The target is a DUF1918 domain-containing protein: MRATVGDQLVQHGRVVGQHDKVGEIVEILGQEGHPPYRVRFEDGHEGLCSPGPDTEIRHKDTAR

The starting binder is a nanobody, numbered sequentially along its chain: QVQLQESGGGLVAAGGSLRLSCAASGNTSSIAFTGWYRQAPGKERELVASIASGGYTEYADSVKGRFTISRDNAKNTVYLAMASLKPEDTAVYYCAALRFGIFDFDPYNPGDWNYWGQGTQVTVSS

Folding the sequences together gives this model.
């Protein structure tokens, strides 16, 4: 997994009807875009993420 | 499904050195972070150092420049090299591990870690 600052991490819900968890990458702590990431969550707190197979990257929109 | 075993603790004079080992067994490929915590009598457990599987490290301010965390992937072992030891470093030292797939992790929160060892005593005499 390789990401840049500003990308979103999305962890999909594990049961039908459970909402996805979303965080914005604010710092890359691994080498060459690799995990771990420092992530800002919807409530504004920051935490570390070592994503598993149920996590996807949504790259920031570069067309702006 | 991960077991952690610490070793290397003991009695050492102030200014001396020790190296702690944390050997992991079981599903060791699932480990994303390994950390060393310590707990002195009458105090809460505190993070000493942590290392991610990719090599990213963090240190508590109180040990920066004196302690080094490292890993040997072939042996599934994480080390804490402790130098310039002080009496205030006296504590039980615990190894902890976090698995991959944790979306929101604070290494400074002992409750966030998945697995813990039994601890090894380090005593620094003046």
């Amino acid at each position: 997994m390789r990401a840049t600052v500003g990308d979103q991490l999305v962890q999909h819900g594990r049961v039908v009807g459970q909402h996805d968890k979303v965080g914005e990458i604010v710092e890359i702590l691994g080498q060459e875009g690799h995990p771990p990431y420092r992530v800002r969550f919807e409530d504004g707190h920051e935490g570390l993420c070592s994503p598993g197979p149920d996590t996807e990257i949504r790259h920031k929109d570069t067309a702006r | 499904q991960v077991q952690l075993q610490e070793s290397g603790g003991g009695l050492v004079a102030a200014g001396g050195s020790l190296r702690l080992s944390c050997a992991a067994s079981g599903n060791t490929s699932s480990i994303a972070f390994t950390g060393w915590y310590r707990q002195a009598p009458g105090k809460e457990r505190e993070l000493v150092a942590s290392i991610a599987s990719g090599g990213y490290t963090e240190y508590a301010d109180s040990v920066k420049g004196r302690f080094t965390i490292s890993r040997d992937n072939a042996k599934n072992t994480v080390y804490l090299a402790m130098a310039s030891l002080k009496p205030e470093d006296t504590a039980v030292y615990y190894c902890a591990a976090l698995r991959f797939g944790i979306f929101d992790f604070d290494p400074y929160n002992p409750g966030d870690w998945n697995y813990w060892g039994q601890g090894t005593q380090v005593t620094v005499s003046s």

All structures and outcomes here come from computational predictions, not from measurements.

Trial 1: what does I102P do to the binder's CDR3 loop, where Ile102 makes a backbone hydrogen bond with target Ser50?

Result: It ranks about the same, so the starting design remains the reference, the best design so far. Pro102 keeps the bond, which apparently does not need the isoleucine side chain.

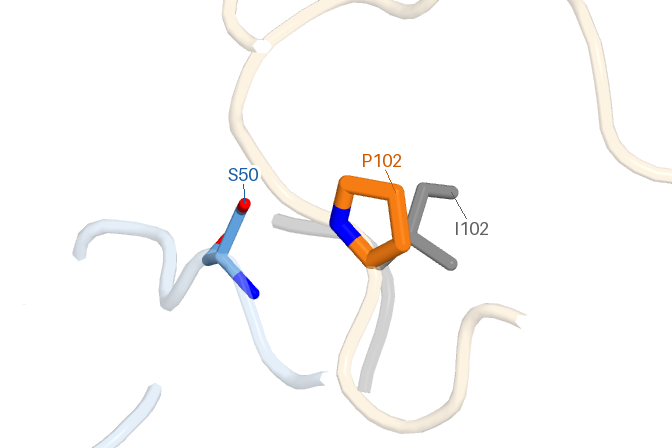
I102P beside target Ser50, with the old side chain gray, the new one orange and the target blue. In every panel, a dashed line is a polar contact in that particular model; the text counts only contacts that most of the models share.

Trial 2: how does F33R fare in CDR1, where Phe33 rests against target Pro36 and Leu48?

Result: The design ranks far worse, with no reliable placement on the target. A charged arginine probably suits this hydrophobic patch poorly.

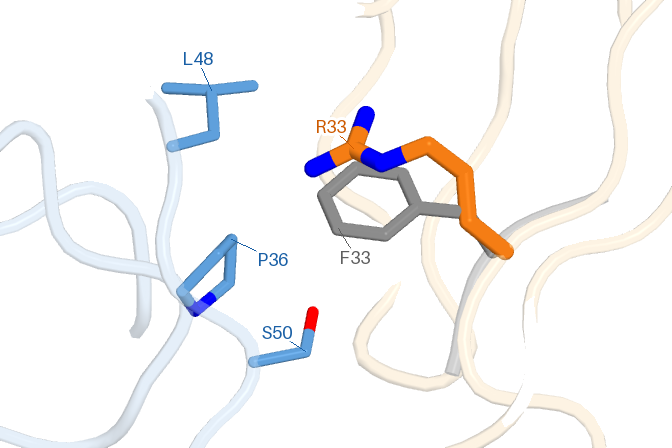
F33R with target Pro36, Leu48 and Ser50.

Trial 3: what about G101Y+D104F+F105Y? The Gly101 backbone bonds to target Gln11 and Ser50, Asp104 touches target Phe41 and bonds to His45, and Phe105 meets target Leu48 through both packing and a backbone bond.

Result: This ranks far worse. The binding mode is uncertain, and no single change can be blamed.

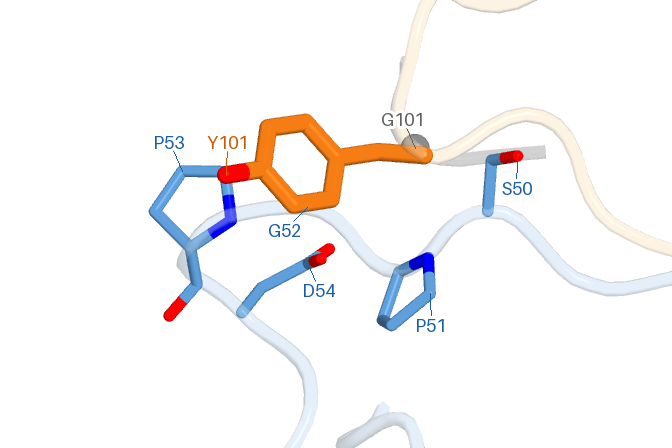
G101Y laid onto the earlier pose, near target Ser50 through Asp54.

Trial 4: what happens when F100S removes a CDR3 ring that lies against target Ser50?

Result: It ranks better and becomes the reference. Ser100 only grazes Ser50, suggesting that a polar side chain suits this spot better than a large hydrophobic one.

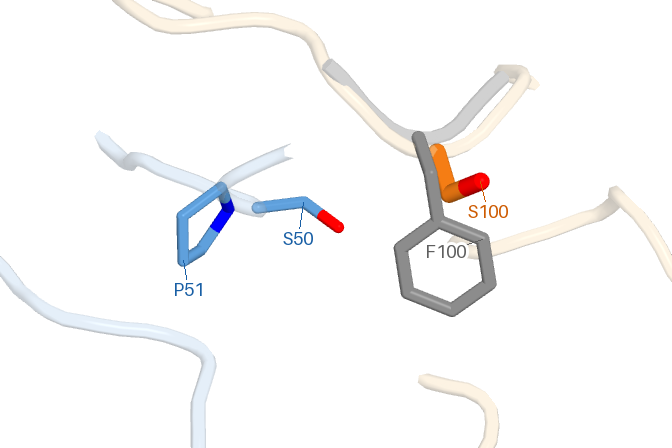
F100S beside target Ser50 and Pro51.

Trial 5: how does G101N+F103I+F105E compare? Gly101 and Phe105 make backbone bonds with target Ser50 and Leu48, respectively. Phe103 occupies a pocket formed by target Leu9, Gln11, Lys21, Val22, Phe41, Cys49 and Thr55.

Result: The combination ranks far worse. Ile103 reaches the same pocket residues and Asn101 still bonds to Ser50, but Glu105 loses its backbone bond and hardly meets Leu48. Binder Ile102 and Asp104 also lose hydrogen bonds. Placing a charge beside leucine is a plausible cause, though it is not isolated.

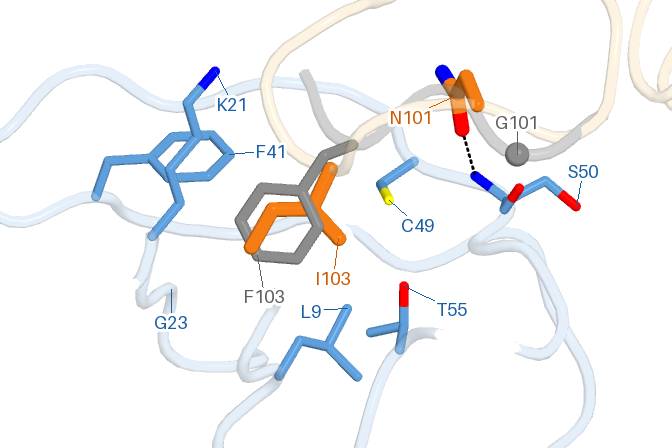
F103I and G101N with target residues including Leu9, Phe41, Cys49 and Ser50.

Trial 6: what does F103L alone do to the pocket that Phe103 fills?

Result: The ranking holds level, and the reference stays. Leu103 gives up target Val22 and Thr55, while binder Asp104 gains a salt bridge to target Lys21, which may compensate.

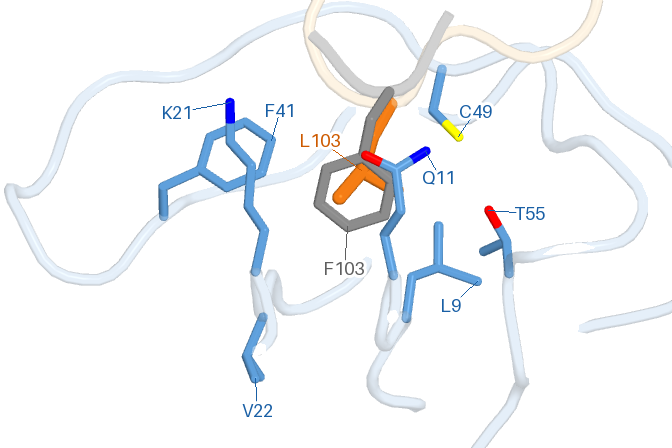
F103L among target Leu9, Gln11, Lys21, Val22, Phe41, Cys49 and Thr55.

Trial 7: what comes of Y56S+I102V+F103V? Tyr56, in CDR2, covers target Leu29 and Pro36, Ile102 bonds to target Ser50, and Phe103 sits in the pocket.

Result: It ranks worse. Val102 keeps its bond, but Ser56 loses Pro36, Val103 loses Val22, Phe41 and Thr55, and the salt bridge from binder Glu58 to target Arg38 breaks. The shorter side chains probably bury too little surface.

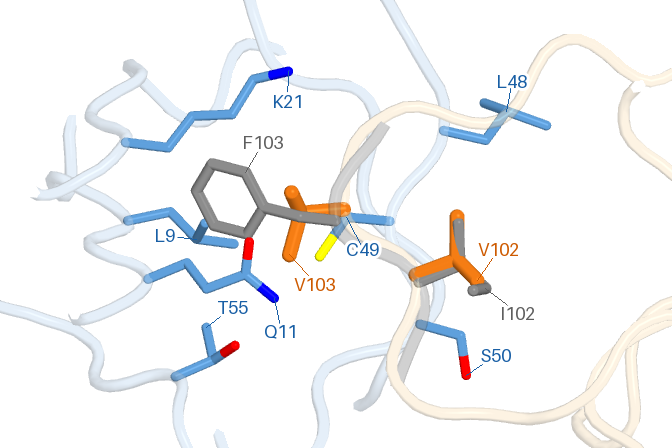
F103V and I102V with target residues including Leu9, Gln11, Cys49 and Ser50.

Trial 8: what if Y56P replaces the tyrosine lying over target Leu29 and Pro36?

Result: The variant ranks worse. Pro56 retains only Leu29, and binder Ala52 also leaves Pro36. New contacts with Leu29 elsewhere do not seem to make up for the aromatic ring.

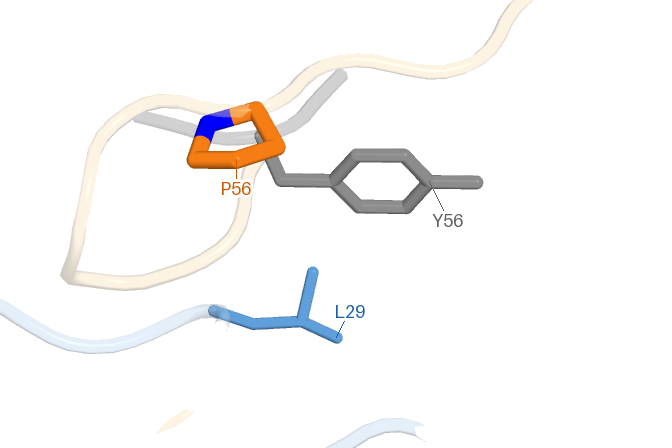
Y56P beside target Leu29, with the old binder laid onto the new pose.

Trial 9: what does G101Y do by itself, at a glycine whose backbone bonds to target Ser50?

Result: The ranking is essentially unchanged, and the reference keeps glycine. Tyr101 swaps the bond for packing against target Pro51, Gly52 and Pro53, apparently an even trade here.

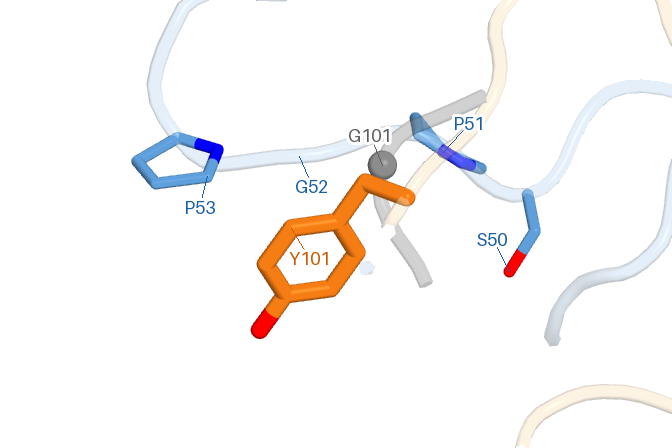
G101Y with target Ser50, Pro51, Gly52 and Pro53.

Trial 10: how does I102P fare now that the binder carries Ser100? Ile102 still shares a backbone bond with target Ser50.

Result: This time it ranks better and is carried forward. Pro102 has no lasting target contact, but the binder shifts, bringing its Ala32, Ala52 and Ser53 to target Pro36, Leu29 and Pro35, respectively. Proline may favor a loop shape that helps only once Phe100 is gone.

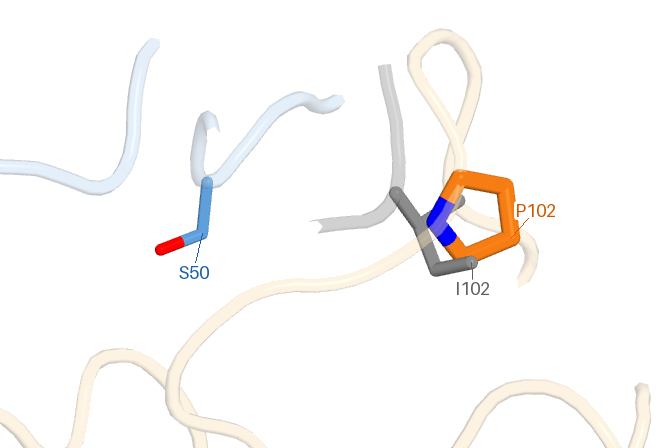
I102P near target Ser50.

Trial 11: what follows from T28I+F103I+D106N? Phe103 fills the pocket, while binder Thr28 and Asp106 make no consistent contact.

Result: The design ranks better and becomes the reference. Ile103 nestles against target Leu9, Gln11, Lys21, Phe41 and Cys49. The binder shifts again, trading the contacts gained in trial 10 for Phe33 and Ser100 on target Ser50, and Tyr56 on target Pro36. A compact, branched side chain may seat the loop better, but this trial cannot separate the three changes.

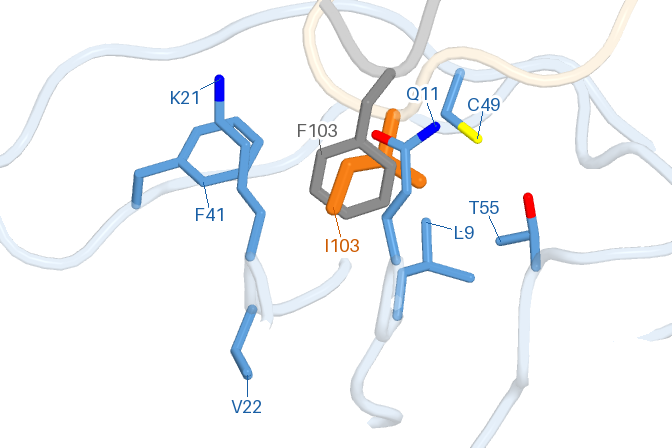
F103I among target Leu9, Gln11, Lys21, Val22, Phe41, Cys49 and Thr55.

Trial 12: how does E58N+G101A+P107L do? Glu58 brushes target Arg38 and Leu48, the Gly101 backbone bonds to target Ser50 and Thr55, and Pro107 leans on Leu48.

Result: It ranks far worse and yields no dependable complex. Replacing both a glycine and a proline may disturb the shape of CDR3.

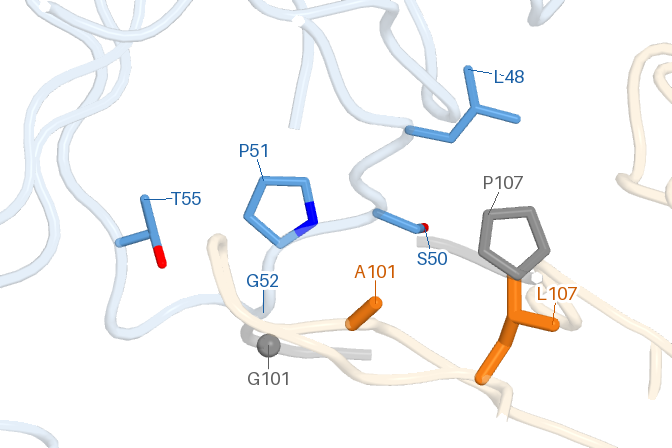
G101A and P107L with target Leu48, Ser50, Pro51, Gly52 and Thr55.

Trial 13: what about F33A+S100F+D104P? Phe33 touches target Pro36, Leu48 and Ser50, and Ser100 also meets Ser50. Asp104 lies against target Phe41, pairs with Lys21 and hydrogen-bonds to His45.

Result: The variant ranks far worse, with no convincing pose. Losing an aromatic contact and a charge pair together is probably costly, though each share is unknown.

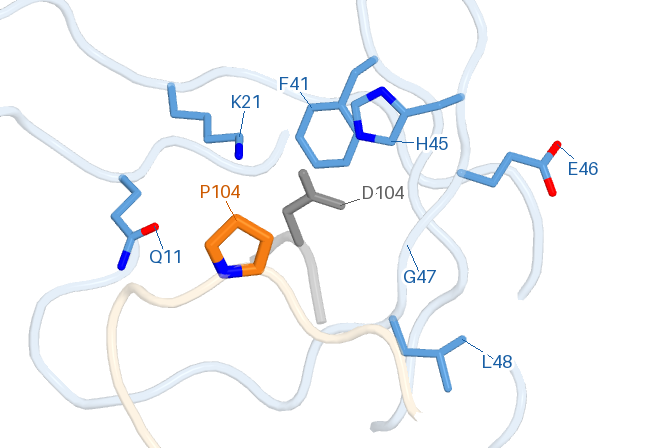
D104P laid onto the earlier pose, near target residues including Lys21, Phe41 and His45.

Trial 14: what does L98A+S100H+Y108G do? Of these binder residues, only Ser100 steadily touches the target, at Ser50.

Result: It ranks better, and all three changes join the reference. His100 hydrogen-bonds to Ser50, and the backbone of binder Ile103 gains a bond to target Gln11. These bonds may explain the gain, although Ala98 and Gly108, still without steady contact, could act through loop shape.

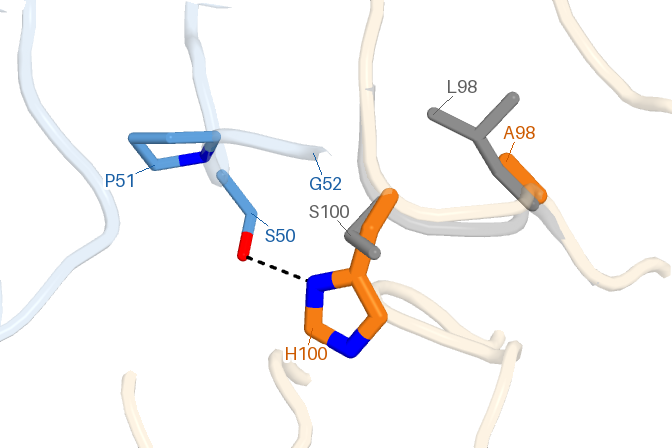
S100H and L98A with target Ser50, Pro51 and Gly52.

Trial 15: how does Y56R compare, given that Tyr56 covers target Leu29 and Pro36 and now hydrogen-bonds to Arg38?

Result: Arginine ranks worse. It keeps only Leu29, and its positive charge may be unwelcome near target Arg38.

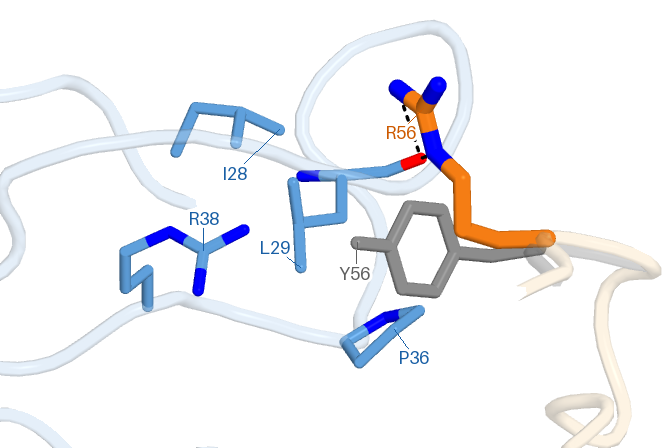
Y56R with target Ile28, Leu29, Pro36 and Arg38.

Trial 16: what happens with Y56H+H100M+G101R? Tyr56 bonds to target Arg38, His100 to target Ser50, and Gly101 to target Ser50 and Thr55.

Result: The trio ranks far worse and cannot be placed reliably. Several hydrogen bonds may be lost at once, but no contacts are available to confirm it.

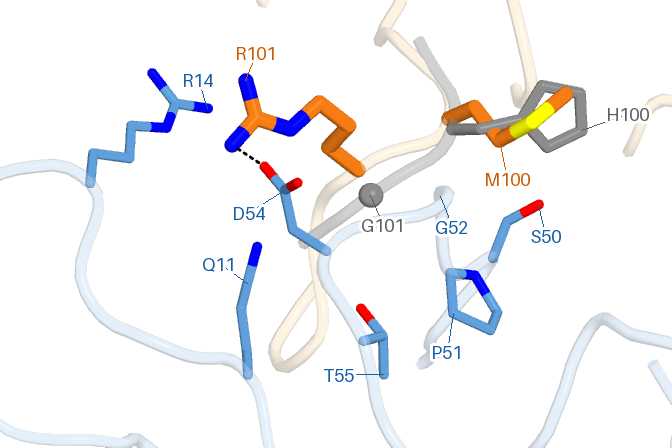
G101R and H100M with target residues including Gln11, Ser50 and Thr55.

Trial 17: what does Y56W do where tyrosine meets target Leu29, Pro36 and Arg38?

Result: It ranks about level, so Tyr56 stays. Trp56 loses the Arg38 bond but keeps Leu29 and Pro36 and adds target Leu48. A broad aromatic face seems to be what counts.

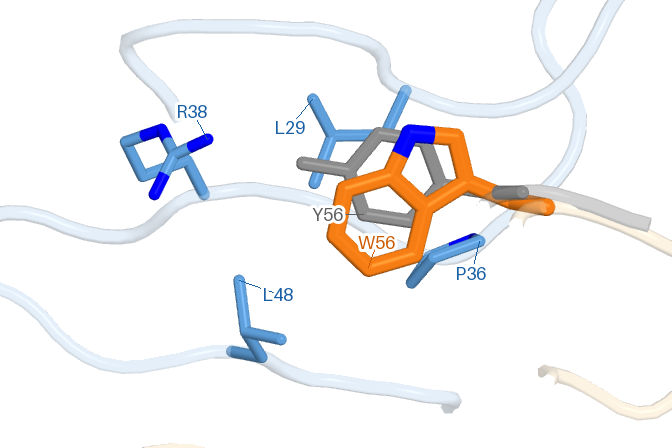
Y56W with target Leu29, Pro36, Arg38 and Leu48.

Trial 18: what if I103F restores the original ring? Ile103 fills the pocket, and its backbone bonds to target Gln11.

Result: The reversal ranks far worse. Phe103 touches the same residues plus target Thr55, yet the Gln11 bond disappears, as do the bond from binder Gly101 to Thr55 and the salt bridge from binder Asp104 to target Lys21. In this version of the loop, the bulkier ring probably displaces its neighbors.

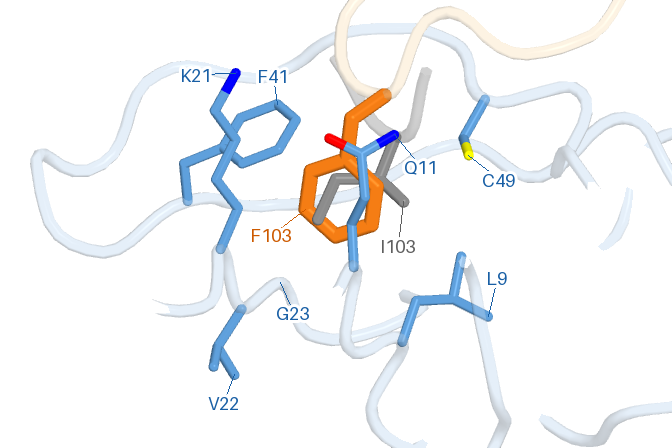
I103F among target Leu9, Gln11, Lys21, Val22, Gly23, Phe41 and Cys49.

Trial 19: how does G101Y fare in this reference, where the glycine backbone bonds to target Ser50 and Thr55?

Result: Here it ranks far worse. Tyr101 again lies on target Pro51, Gly52 and Pro53, but both backbone bonds go, along with hydrogen bonds from binder Tyr56, His100 and Ile103. More of the interface seems to depend on glycine now than in trial 9.

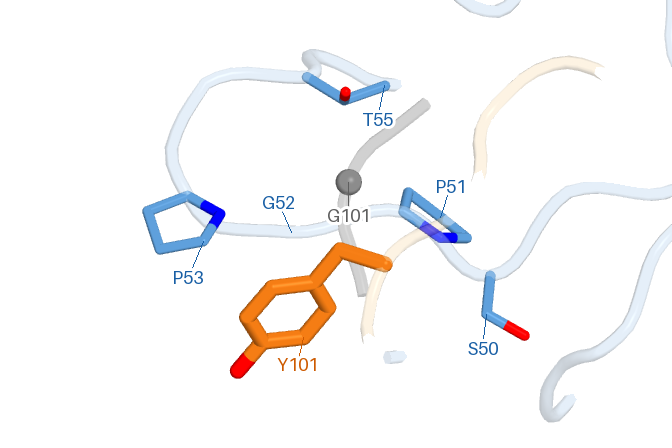
G101Y with target Ser50, Pro51, Gly52, Pro53 and Thr55.

The best design is that of trial 14, which ranks far better than the start and carries T28I+L98A+F100H+I102P+F103I+D106N+Y108G: QVQLQESGGGLVAAGGSLRLSCAASGNISSIAFTGWYRQAPGKERELVASIASGGYTEYADSVKGRFTISRDNAKNTVYLAMASLKPEDTAVYYCAAARHGPIDFNPGNPGDWNYWGQGTQVTVSS

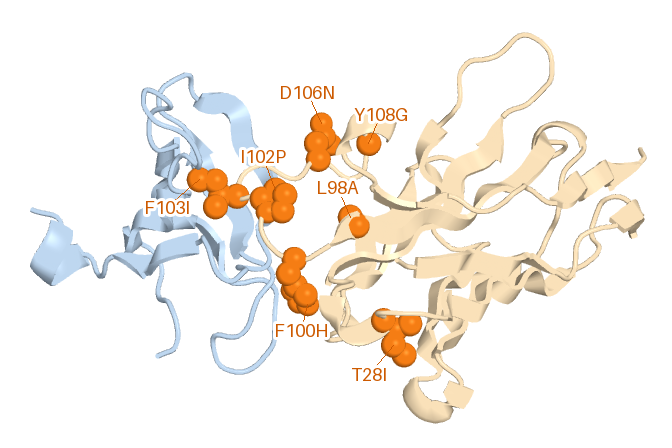
The final complex, with the target pale blue, the binder pale orange and side chains that differ from the start as orange spheres.

For this target, the predictions favor a CDR3 that combines pocket packing with backbone hydrogen bonds. Binder position 103 wants a hydrophobic side chain against target Leu9, Phe41 and Cys49, with isoleucine strongly preferred to phenylalanine in the final loop. Nearby, they favor a polar residue at 100 facing target Ser50, glycine at 101 and, depending on its neighbors, proline at 102. Binder Asp104 engages target Lys21 and His45, while Phe105 and Pro107 cover target Leu48. These three look worth keeping, though they are only ever changed in combinations.

Outside CDR3, the predictions favor aromatic rings at binder positions 33 and 56, over target Leu29, Pro36 and Leu48. They disfavor arginine at either position, small residues at 56, and added bulk at 101 or 103 that gains packing at the expense of the loop's hydrogen bonds.